# Refining a minibinder against a bdelloid 2'-5' RNA ligase family protein

The target was a 2'-5' RNA ligase family protein from Bdelloidea.

Target sequence: MKLKEDILPFNHEFFIRVGQAFPLLNIFRVINEELQSCCNFNTFSSDNNRSNPIAEYPHLTVLDLRNAHFDYVEQFLNETKTYLPCLTELTVFYTNLRIATENFTREETRRNCAKVKQLFIVIPLVHSKDFYLYFPSL

Starting binder: QIEREGDKLVFYFPKKDKDFVDFFFEDLKNEYVKSGFPAPEDEEELKEKLLDFAASLNPRTVTIIFPPSSN

Predicted structure:
């Protein structure tokens, strides 16, 4: 998973190409239908020292990254990688948001979040043994 | 594969073990050929044609779906 993905699959160039191909895009959704994706995220990859081109989505207002891989959240929220001047609605997995923003302190992810009016945060439930004693019929 | 409805495009990427950039261009190529356009053999020329084709679709909504891996 490590070497091949670092070389090819989830890279900045793809998002530049998508932004160029769809310049009027308003809504972008990534839907991962795996039931257990909440615990299978990777940390930020090594793409920090790359080119000056920025993926531009000048009309994007809705970004839905629920259940998306962490790399999507990092790519879209990091202003050194993506420009989202009109983003008003964000759906995201809590853990990915917390990591990408470094507990909501990271300057590189502040600008793209500044105009968000509707934030939908998805939190996975981790059920303890005591939880099931309280809800035994689940 | 691509589903088109008005200004909406939906991409179905069958597996995460493939480079999804490859899936993106593969889906565009299939739709490009299905629309009657000749696919050049040169990979760089093909990618440029596919990006021009994608721009001509001019979608306002793009959805990428990764279906469940177990089937």
């Amino acid at each position: 998973m490590k070497l091949k993905e670092d070389i090819l699959p989830f890279n900045h160039e793809f998002f530049i190409r998508v932004g160029q191909a769809f310049p009027l895009l308003n809504i972008f959704r990534v839907i991962n239908e795996e039931l257990q994706s909440c615990c299978n995220f990777n940390t930020f990859s090594s793409d920090n020292n790359r080119s000056n081109p920025i993926a531009e989505y000048p009309h994007l207002t809705v970004l839905d990254l629920r259940n998306a891989h962490f790399d999507y959240v990092e790519q879209f929220l990091n202003e050194t990688k993506t420009y989202l001047p009109c983003l008003t609605e964000l759906t995201v997995f809590y853990t990915n948001l917390r990591i990408a923003t470094e507990n909501f302190t990271r300057e590189e992810t502040r600008r793209n979040c500044a105009k968000v009016k509707q934030l939908f945060i998805v939190i996975p439930l981790v059920h303890s043994k005591d939880f099931y004693l309280y809800f035994p019929s689940l | 594969q691509i589903e088109r409805e008005g200004d909406k495009l939906v991409f179905y990427f069958p597996k995460k073990d493939k480079d999804f950039v490859d899936f993106f261009f593969e889906d565009l190529k299939n739709e490009y050929v299905k629309s009657g356009f000749p696919a050049p053999e040169d990979e760089e020329e093909l990618k440029e044609k596919l990006l021009d084709f994608a721009a001509s679709l001019n979608p306002r909504t793009v959805t990428i779906i990764f279906p469940p891996s177990s089937n």

Nothing was measured in a laboratory; all structures and effects on binding here were computed predictions.

## The binder's third strand and first helix

Round 1 made the binder swaps Leu51Phe + Thr61Gly + Ile65Ala + Phe66Met. Leu51, in the second helix, had rested on target Arg17. Along the third strand, Thr61 had touched target Ile27, Ile65 target Ile31 and Glu33, and Phe66 target Val30 and Asn32. The result was a large predicted loss, with no reliable bound pose. Trimming side chains and adding a flexible glycine may have weakened this strand, which paired with the target's backbone.

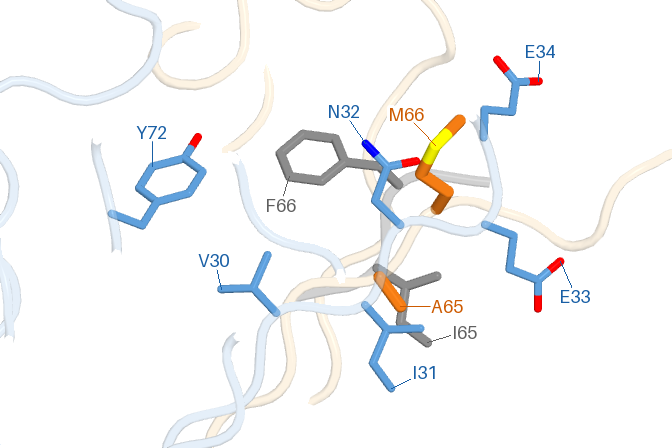
Phe66Met and Ile65Ala near target Val30, Ile31, Asn32 and Glu33, with old side chains gray, new ones orange and target residues blue. Throughout, dashed lines are the polar contacts of just the one model drawn; the text counts only contacts that most of the models share.

Round 2 tried Phe24Ala + Leu51Phe + Ile64Leu + Pro68Phe on the starting design. Phe24, in the first helix, had lain against target Phe14, Val18 and Phe22. Leu51 had met target Arg17, Ile64 target Phe28, and Pro68 target Glu33. Affinity was expected to fall sharply, and the binder could not be placed with confidence. Removing a ring from three hydrophobic partners was a plausible cause, though the swaps were not separated.

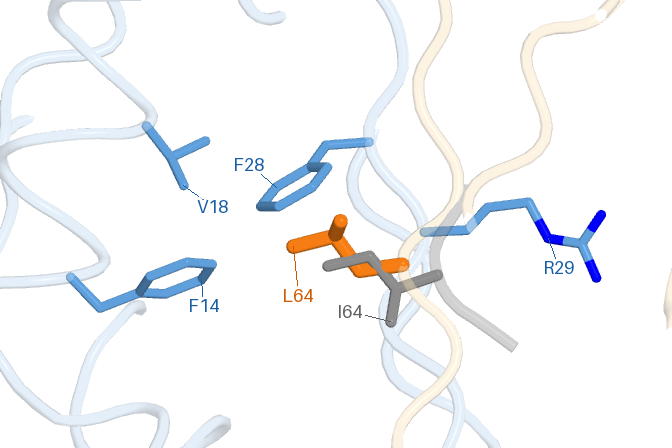
Ile64Leu with target Phe14, Val18, Phe28 and Arg29.

Round 3 introduced two tyrosines, Phe20Tyr + Arg60Tyr. Phe20 had contacted target Phe14 and Tyr72, while Arg60 had leaned on target Leu24 and made backbone hydrogen bonds to target Asn26 and Ile27. A large predicted loss followed. Tyr60 kept those interactions, but the pose shifted, Tyr20 had no consistent partner, and binder Pro59 left target Phe22. Either tyrosine could have displaced the binder.

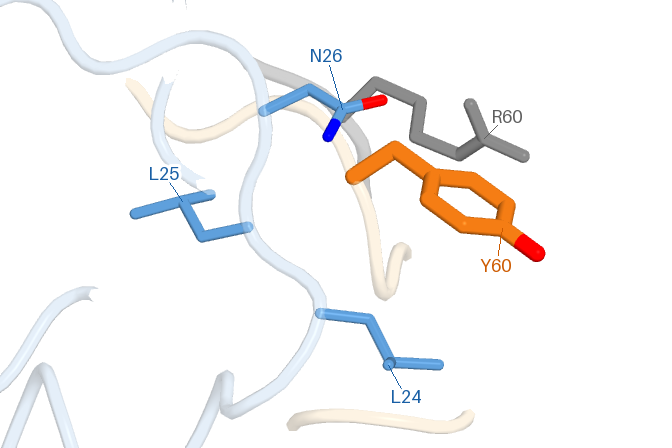
Arg60Tyr beside target Leu24, Leu25 and Asn26.

Round 4 changed the loop before the first helix with Lys16Pro + Asp19Glu. Lys16 had only grazed target Asn32, and Asp19 target Leu8. The pair was expected to reduce affinity greatly, and no dependable pose emerged. Such faint contacts did not explain this; proline may have distorted the loop by restricting its backbone.

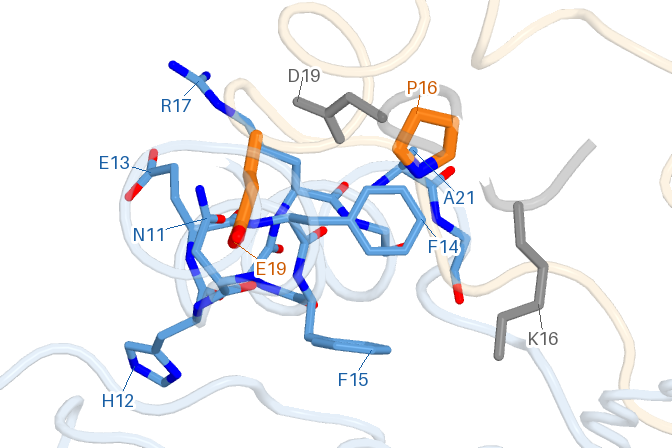
Lys16Pro and Asp19Glu, overlaid on the earlier pose, with target residues including Asn11, Glu13, Phe14 and Arg17.

In round 5, Phe20Tyr + Phe24Ile altered both rings that had met target Phe14. Phe20 had also reached target Tyr72, and Phe24 target Val18 and Phe22. The predicted loss was large, with the placement uncertain. Isoleucine, although hydrophobic, is shorter than phenylalanine and less suited to a helix, so it may have covered this patch poorly.

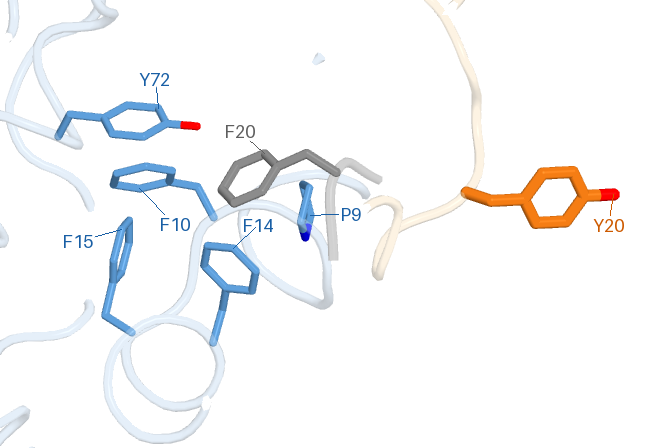
Phe20Tyr, overlaid on the earlier pose, with target Pro9, Phe10, Phe14 and Tyr72.

## The two ends of the third strand

Round 6 applied Arg60Lys + Thr61Glu where the strand began. Arg60 had lain on target Leu24, and Thr61 on target Ile27. This gave a predicted gain, and the variant replaced the starting design as the running best. Lys60 kept the backbone bonds and touched target Asn26. Glu61 still covered target Ile27 and added a salt bridge to target Arg29, while binder Phe20 picked up target Asn11. The charge pairing may have helped, but its share could not be separated from the lysine's.

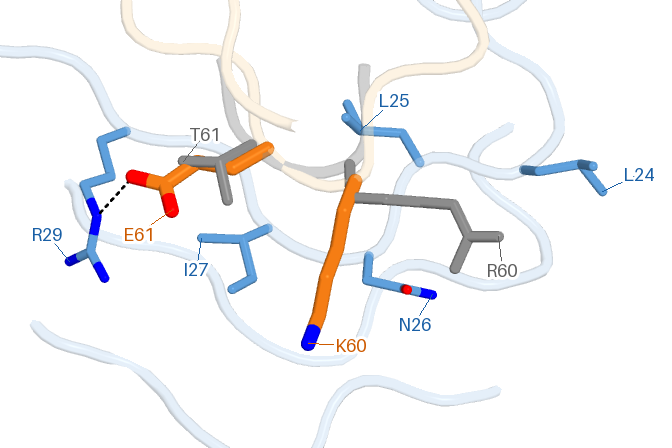
Arg60Lys and Thr61Glu with target Leu24, Asn26, Ile27 and Arg29.

Round 7 combined Lys16Ser + Phe20Tyr + Pro59Ala + Phe66Lys. Lys16 had brushed target Asn32, Phe20 had touched target Asn11 and Phe14, and Pro59 target Phe22. Phe66 had sat against target Val30, Asn32 and Tyr72. The set was expected to enhance affinity, and all four swaps entered the running best.

Lys66 hydrogen-bonded to the backbone of target Leu8 and lay along target Phe10 and Asn32, a role suited to a long carbon chain with a polar tip. Tyr20 met target Phe10 and Phe14, Ala59 kept target Phe22, and Ser16 skimmed target Asp6 to Leu8. Binder Phe13 also reached target Phe10, and binder Leu51 and Ala55 gained target Gln20 and Pro23, respectively. Broader engagement of the loop around target Phe10 probably contributed. Tyr20, present in two earlier losses, was evidently acceptable in this company.

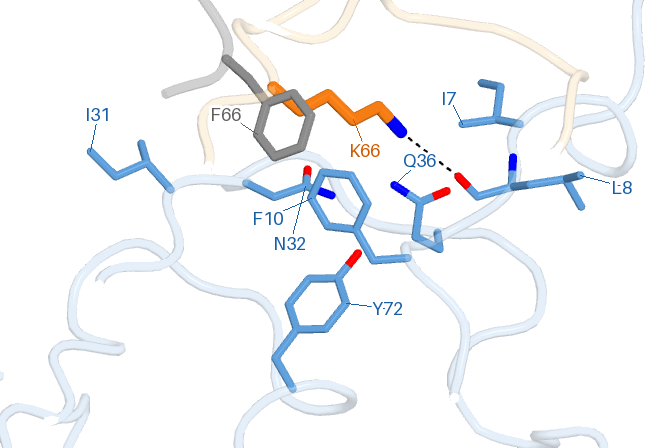
Phe66Lys with target Ile7, Leu8, Phe10, Ile31 and Asn32.

Round 8 brought Phe25Met + Asn58Asp + Glu61Gln + Ile65Phe. Phe25 had rested on target Arg17, Asn58 had grazed target Leu24, Glu61 had met target Ile27 and Arg29, and Ile65 target Ile31. The model returned a large predicted loss and no trustworthy pose. A ring, a charge pair and a strand-favoring isoleucine had gone at once, leaving the cause unresolved.

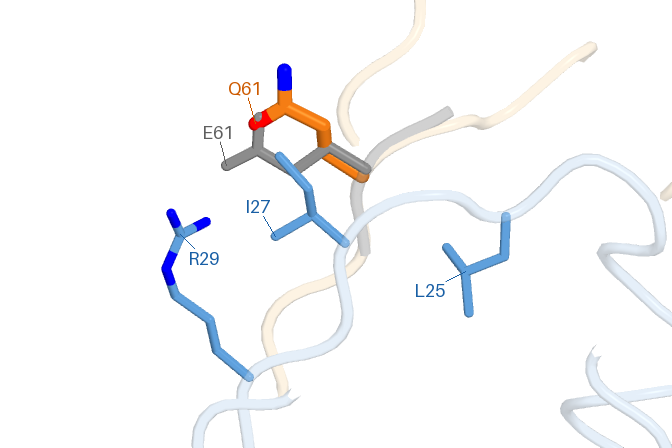
Glu61Gln near target Leu25, Ile27 and Arg29.

## Around target Phe14 and Arg29

Round 9 paired Val21Asp + Ile65Leu. Val21 had nestled against target Glu13 and Phe14, and Ile65 against target Ile31. These swaps were expected to reduce affinity substantially. Leu65 retained its partner, but Asp21 found none, and binder Phe24, Leu51 and Lys60 each lost a contact. Aspartate was the likelier problem, since it put a negative charge beside a glutamate and a nonpolar ring.

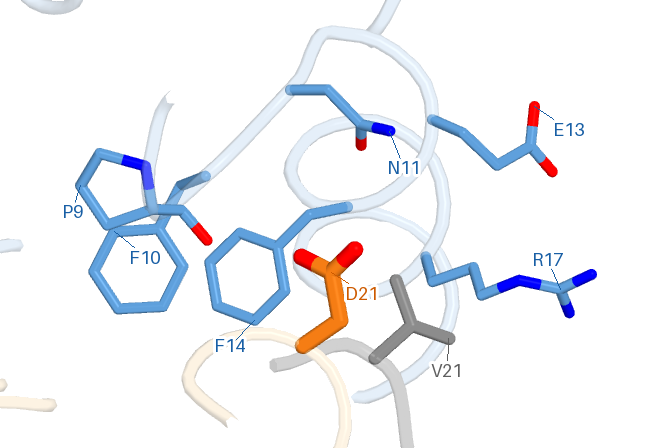
Val21Asp with target Phe10, Glu13, Phe14 and Arg17.

Round 10 tested Lys15Ala + Glu61Thr. Lys15 had touched target Ile7, and Glu61 had covered target Ile27 while pairing with target Arg29. Predicted affinity was essentially unchanged, so the running best stood. Ala15 only just reached target Ile7, and Thr61 kept target Ile27 without the salt bridge. That bridge therefore seemed dispensable, which cautioned against crediting it alone for round 6.

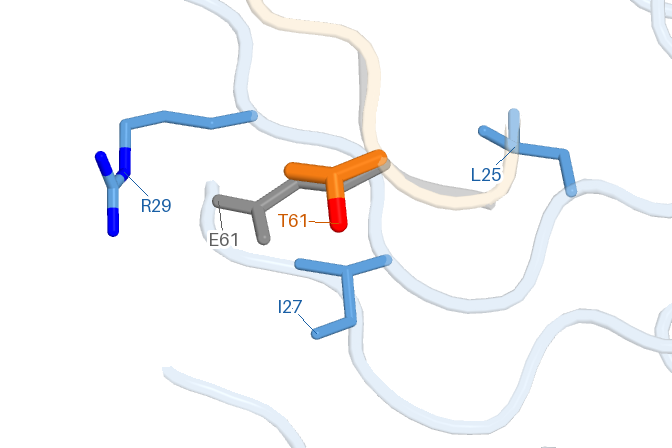
Glu61Thr beside target Leu25, Ile27 and Arg29.

In round 11 the swaps were Phe11Ile + Glu61Arg. Phe11, on the second strand, had contacted target Phe22, and Glu61 target Ile27 and Arg29. A large predicted loss resulted. Ile11 and Arg61 kept the hydrophobic partners, and binder Ile64 gained target Val30. However, the salt bridge vanished, binder Tyr20 left target Phe10, and binder Val21 left target Glu13 and Phe14. Repulsion between Arg61 and target Arg29, or helix movement around the smaller Ile11, could have been responsible.

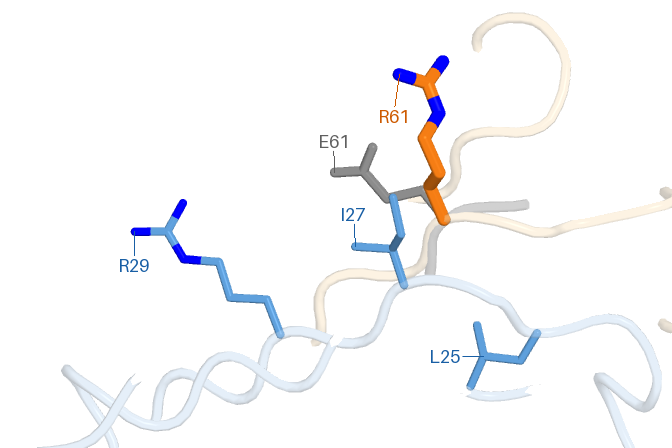
Glu61Arg with target Leu25, Ile27 and Arg29.

Round 12 made Lys60Gln + Ile65Lys. Lys60 had by then been lying on target Leu24, and Ile65 on target Ile31. The outcome was a predicted loss. Gln60 preserved the backbone bonds but missed target Leu24, Lys65 still touched target Ile31, and binder Ser69 lost a hydrogen bond to target Glu34. Both new side chains may have offered poorer nonpolar cover.

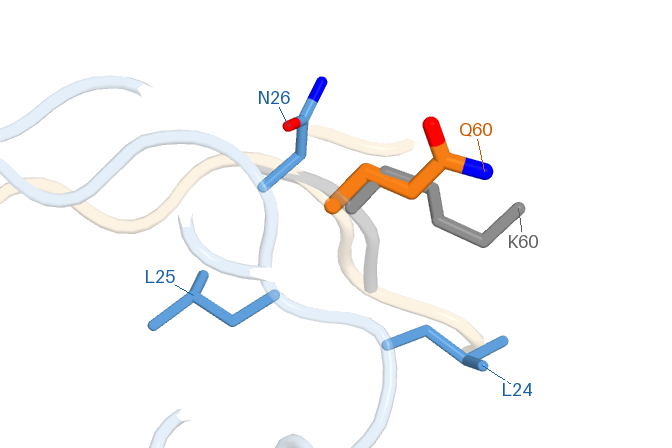
Lys60Gln next to target Leu24, Leu25 and Asn26.

## The hydrophobic face and its rim

Round 13 tried Asp17His + Val62Glu. Asp17 had brushed target Leu8. Val62 had fitted among target Phe22, Leu25 and Phe28, with backbone bonds to target Ile27 and Arg29. Affinity was expected to drop steeply, and no convincing complex formed. Burying a carboxylate among three nonpolar side chains would be costly, making Glu62 the leading suspect.

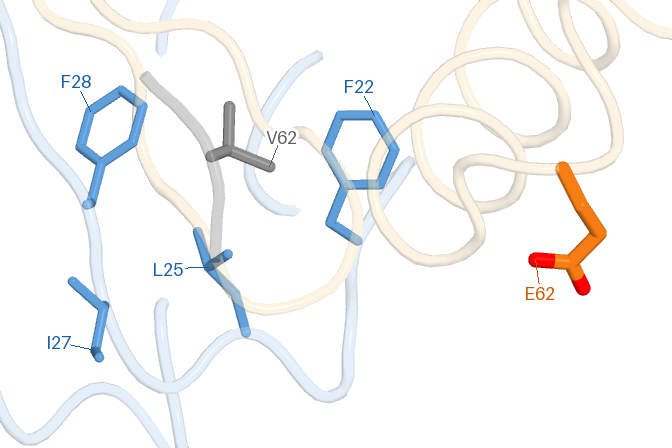
Val62Glu, overlaid on the earlier pose, with target Phe22, Leu25, Ile27 and Phe28.

Round 14 joined Asp17Asn + Phe24Ile + Lys60Gln + Glu61Phe. Asp17 had grazed target Leu8, Lys60 had touched target Leu24, and Glu61 target Ile27 and Arg29. Phe24 had spanned target Phe14, Arg17, Val18, Ala21 and Phe22. The combination brought a large predicted loss without a settled pose. This matched rounds 2 and 5 in suggesting that the ring at binder position 24 mattered, though it was never swapped alone.

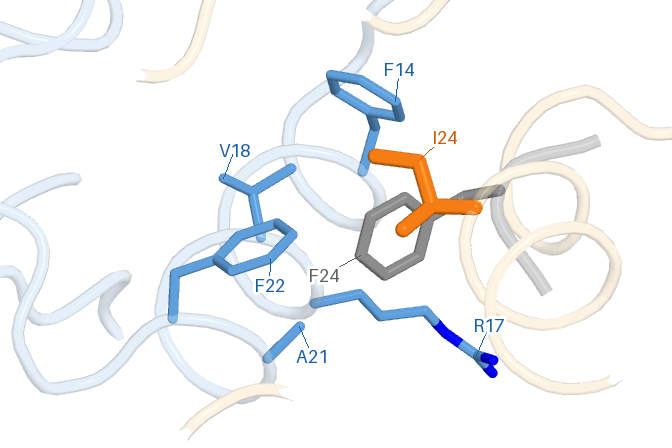
Phe24Ile with target Phe14, Arg17, Val18, Ala21 and Phe22.

Round 15 used Glu61Phe + Ser69Ile. Glu61 had engaged target Ile27 and Arg29, and Ser69 had made a backbone hydrogen bond to target Glu34. No clear change in affinity was predicted, and neither swap was kept. Phe61 lay on target Ile27 and Ile69 on target Glu34, while binder Lys60 slipped off target Leu24. Nonpolar contact may have offset the lost polar interactions, and Phe61 seemed unlikely to have caused the previous round's loss by itself.

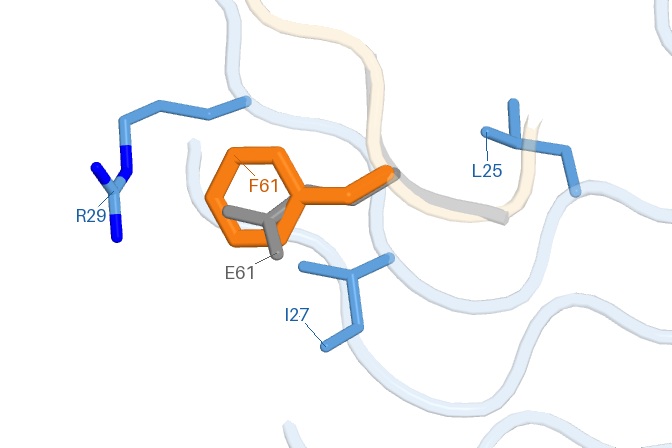
Glu61Phe near target Leu25, Ile27 and Arg29.

For round 16, the binder received Lys18Glu + Ala54Ser. Lys18 had skimmed target Leu8, and Ala54, in the second helix, had sat against target Ala21 and Phe22. The pair was expected to reduce affinity. Ser54 kept both contacts and added a hydrogen bond to the backbone of target Ala21, while Glu18 grazed target Ile7 and Pro9. The contacts did not explain the loss; stripping water from the hydroxyl, or reversing the loop's charge, may have outweighed the new bond.

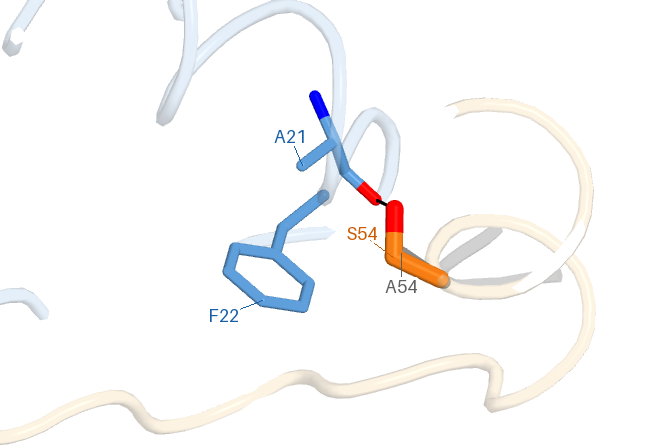
Ala54Ser beside target Ala21 and Phe22.

Round 17 made Leu9Ile + Pro67Val. Leu9, on the second strand, had touched target Phe22, and Pro67, on the third, had only brushed target Glu34. A predicted gain made this variant the running best. Ile9 kept target Phe22, Val67 had no lasting target contact, and binder Asp19 came close to the like-charged target Glu13. These contacts offered no explanation. Isoleucine and valine both favor strands, so the benefit may have come from a steadier binder sheet.

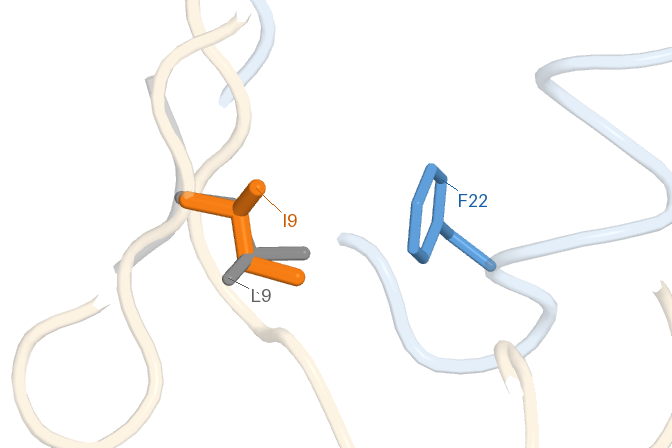
Leu9Ile with target Phe22.

Round 18 combined Phe13Leu + Ser16Arg + Ala54Val + Glu61Ser. Phe13 had contacted target Phe10 and Phe14, and Ser16 had grazed target Asp6 and Leu8. Ala54 had met target Ala21 and Phe22, and Glu61 target Ile27 and Arg29. The predicted loss was large.

Leu13 no longer reached target Phe14, Arg16 just brushed target Asp6, and Ser61 lost the salt bridge and most of its contact with target Ile27. Val54 kept its partners, but binder Ile9 left target Phe22 and binder Val21 left target Glu13. Thinner hydrophobic cover, perhaps with crowding by Val54, apparently outweighed new hydrogen bonds from binder Tyr20 to the backbone of target Pro9 and Asn11.

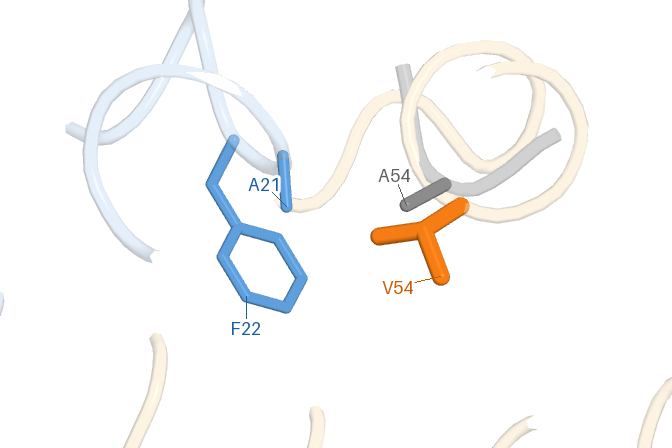
Ala54Val against target Ala21 and Phe22.

Round 19 tested Asp17Leu + Ile64Gln. Asp17 had lightly touched target Leu8. Ile64 had sat among target Phe10, Phe14 and Phe28, with backbone bonds to target Arg29 and Ile31. The swaps were expected to reduce affinity severely, and the pose became unreliable. A polar amide probably suited that aromatic cluster badly. Yet all the variants that replaced Asp17 had lost their pose, so a structural role for that loop residue remained possible.

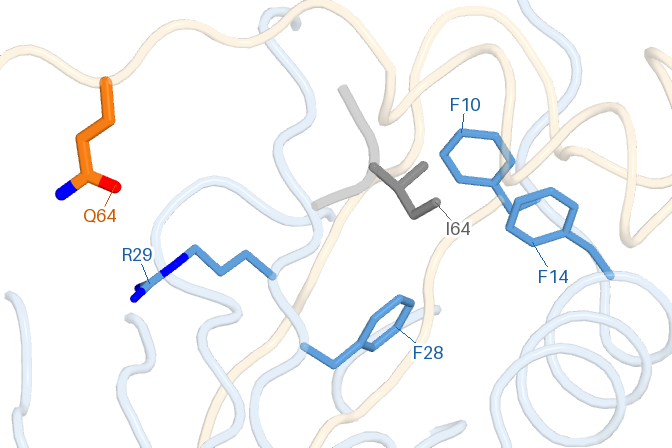
Ile64Gln, overlaid on the earlier pose, with target Phe10, Phe14, Phe28 and Arg29.

## The whole interface

The best design overall came from round 17 and carried Leu9Ile + Lys16Ser + Phe20Tyr + Pro59Ala + Arg60Lys + Thr61Glu + Phe66Lys + Pro67Val. It showed a large predicted gain over the start, with a confidently modelled interface.

Final binder: QIEREGDKIVFYFPKSDKDYVDFFFEDLKNEYVKSGFPAPEDEEELKEKLLDFAASLNAKEVTIIKVPSSN

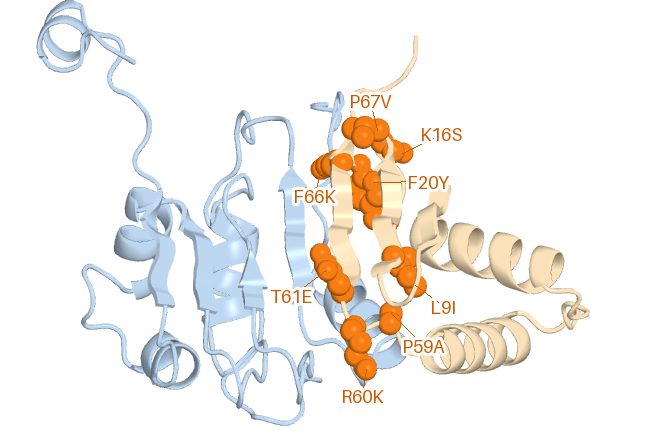
The final complex, with the target pale blue, the binder pale orange and side chains that differ from the start as orange spheres.

The predictions favored a binder strand, running from Lys60 to Lys66, that paired its backbone with target Asn26 to Ile31 and pressed nonpolar side chains onto the adjoining face. Binder Val62 and Ile64 sat against target Phe10, Phe14, Phe22, Leu25 and Phe28. Rings at binder positions 13, 20 and 24, together with Val21, covered target Phe14 and its neighbors, while Ile9, Phe11 and a small Ala54 enclosed target Phe22.

At the rim, the predictions favored lysine at binder position 60 near target Leu24, isoleucine at 65 over target Ile31, and lysine at 66 reaching the backbone of target Leu8. Binder position 61 accepted glutamate, threonine or phenylalanine, each covering target Ile27, with the salt bridge to target Arg29 apparently optional.

The computed results argued against charged or polar side chains at binder positions 21, 62 and 64, smaller replacements for Phe11, Phe13 or Phe24, anything larger than alanine at 54, and arginine facing target Arg29. They also discouraged replacing binder Asp17 or putting proline in its loop. Because every round changed several residues, these preferences remained inferences from combinations.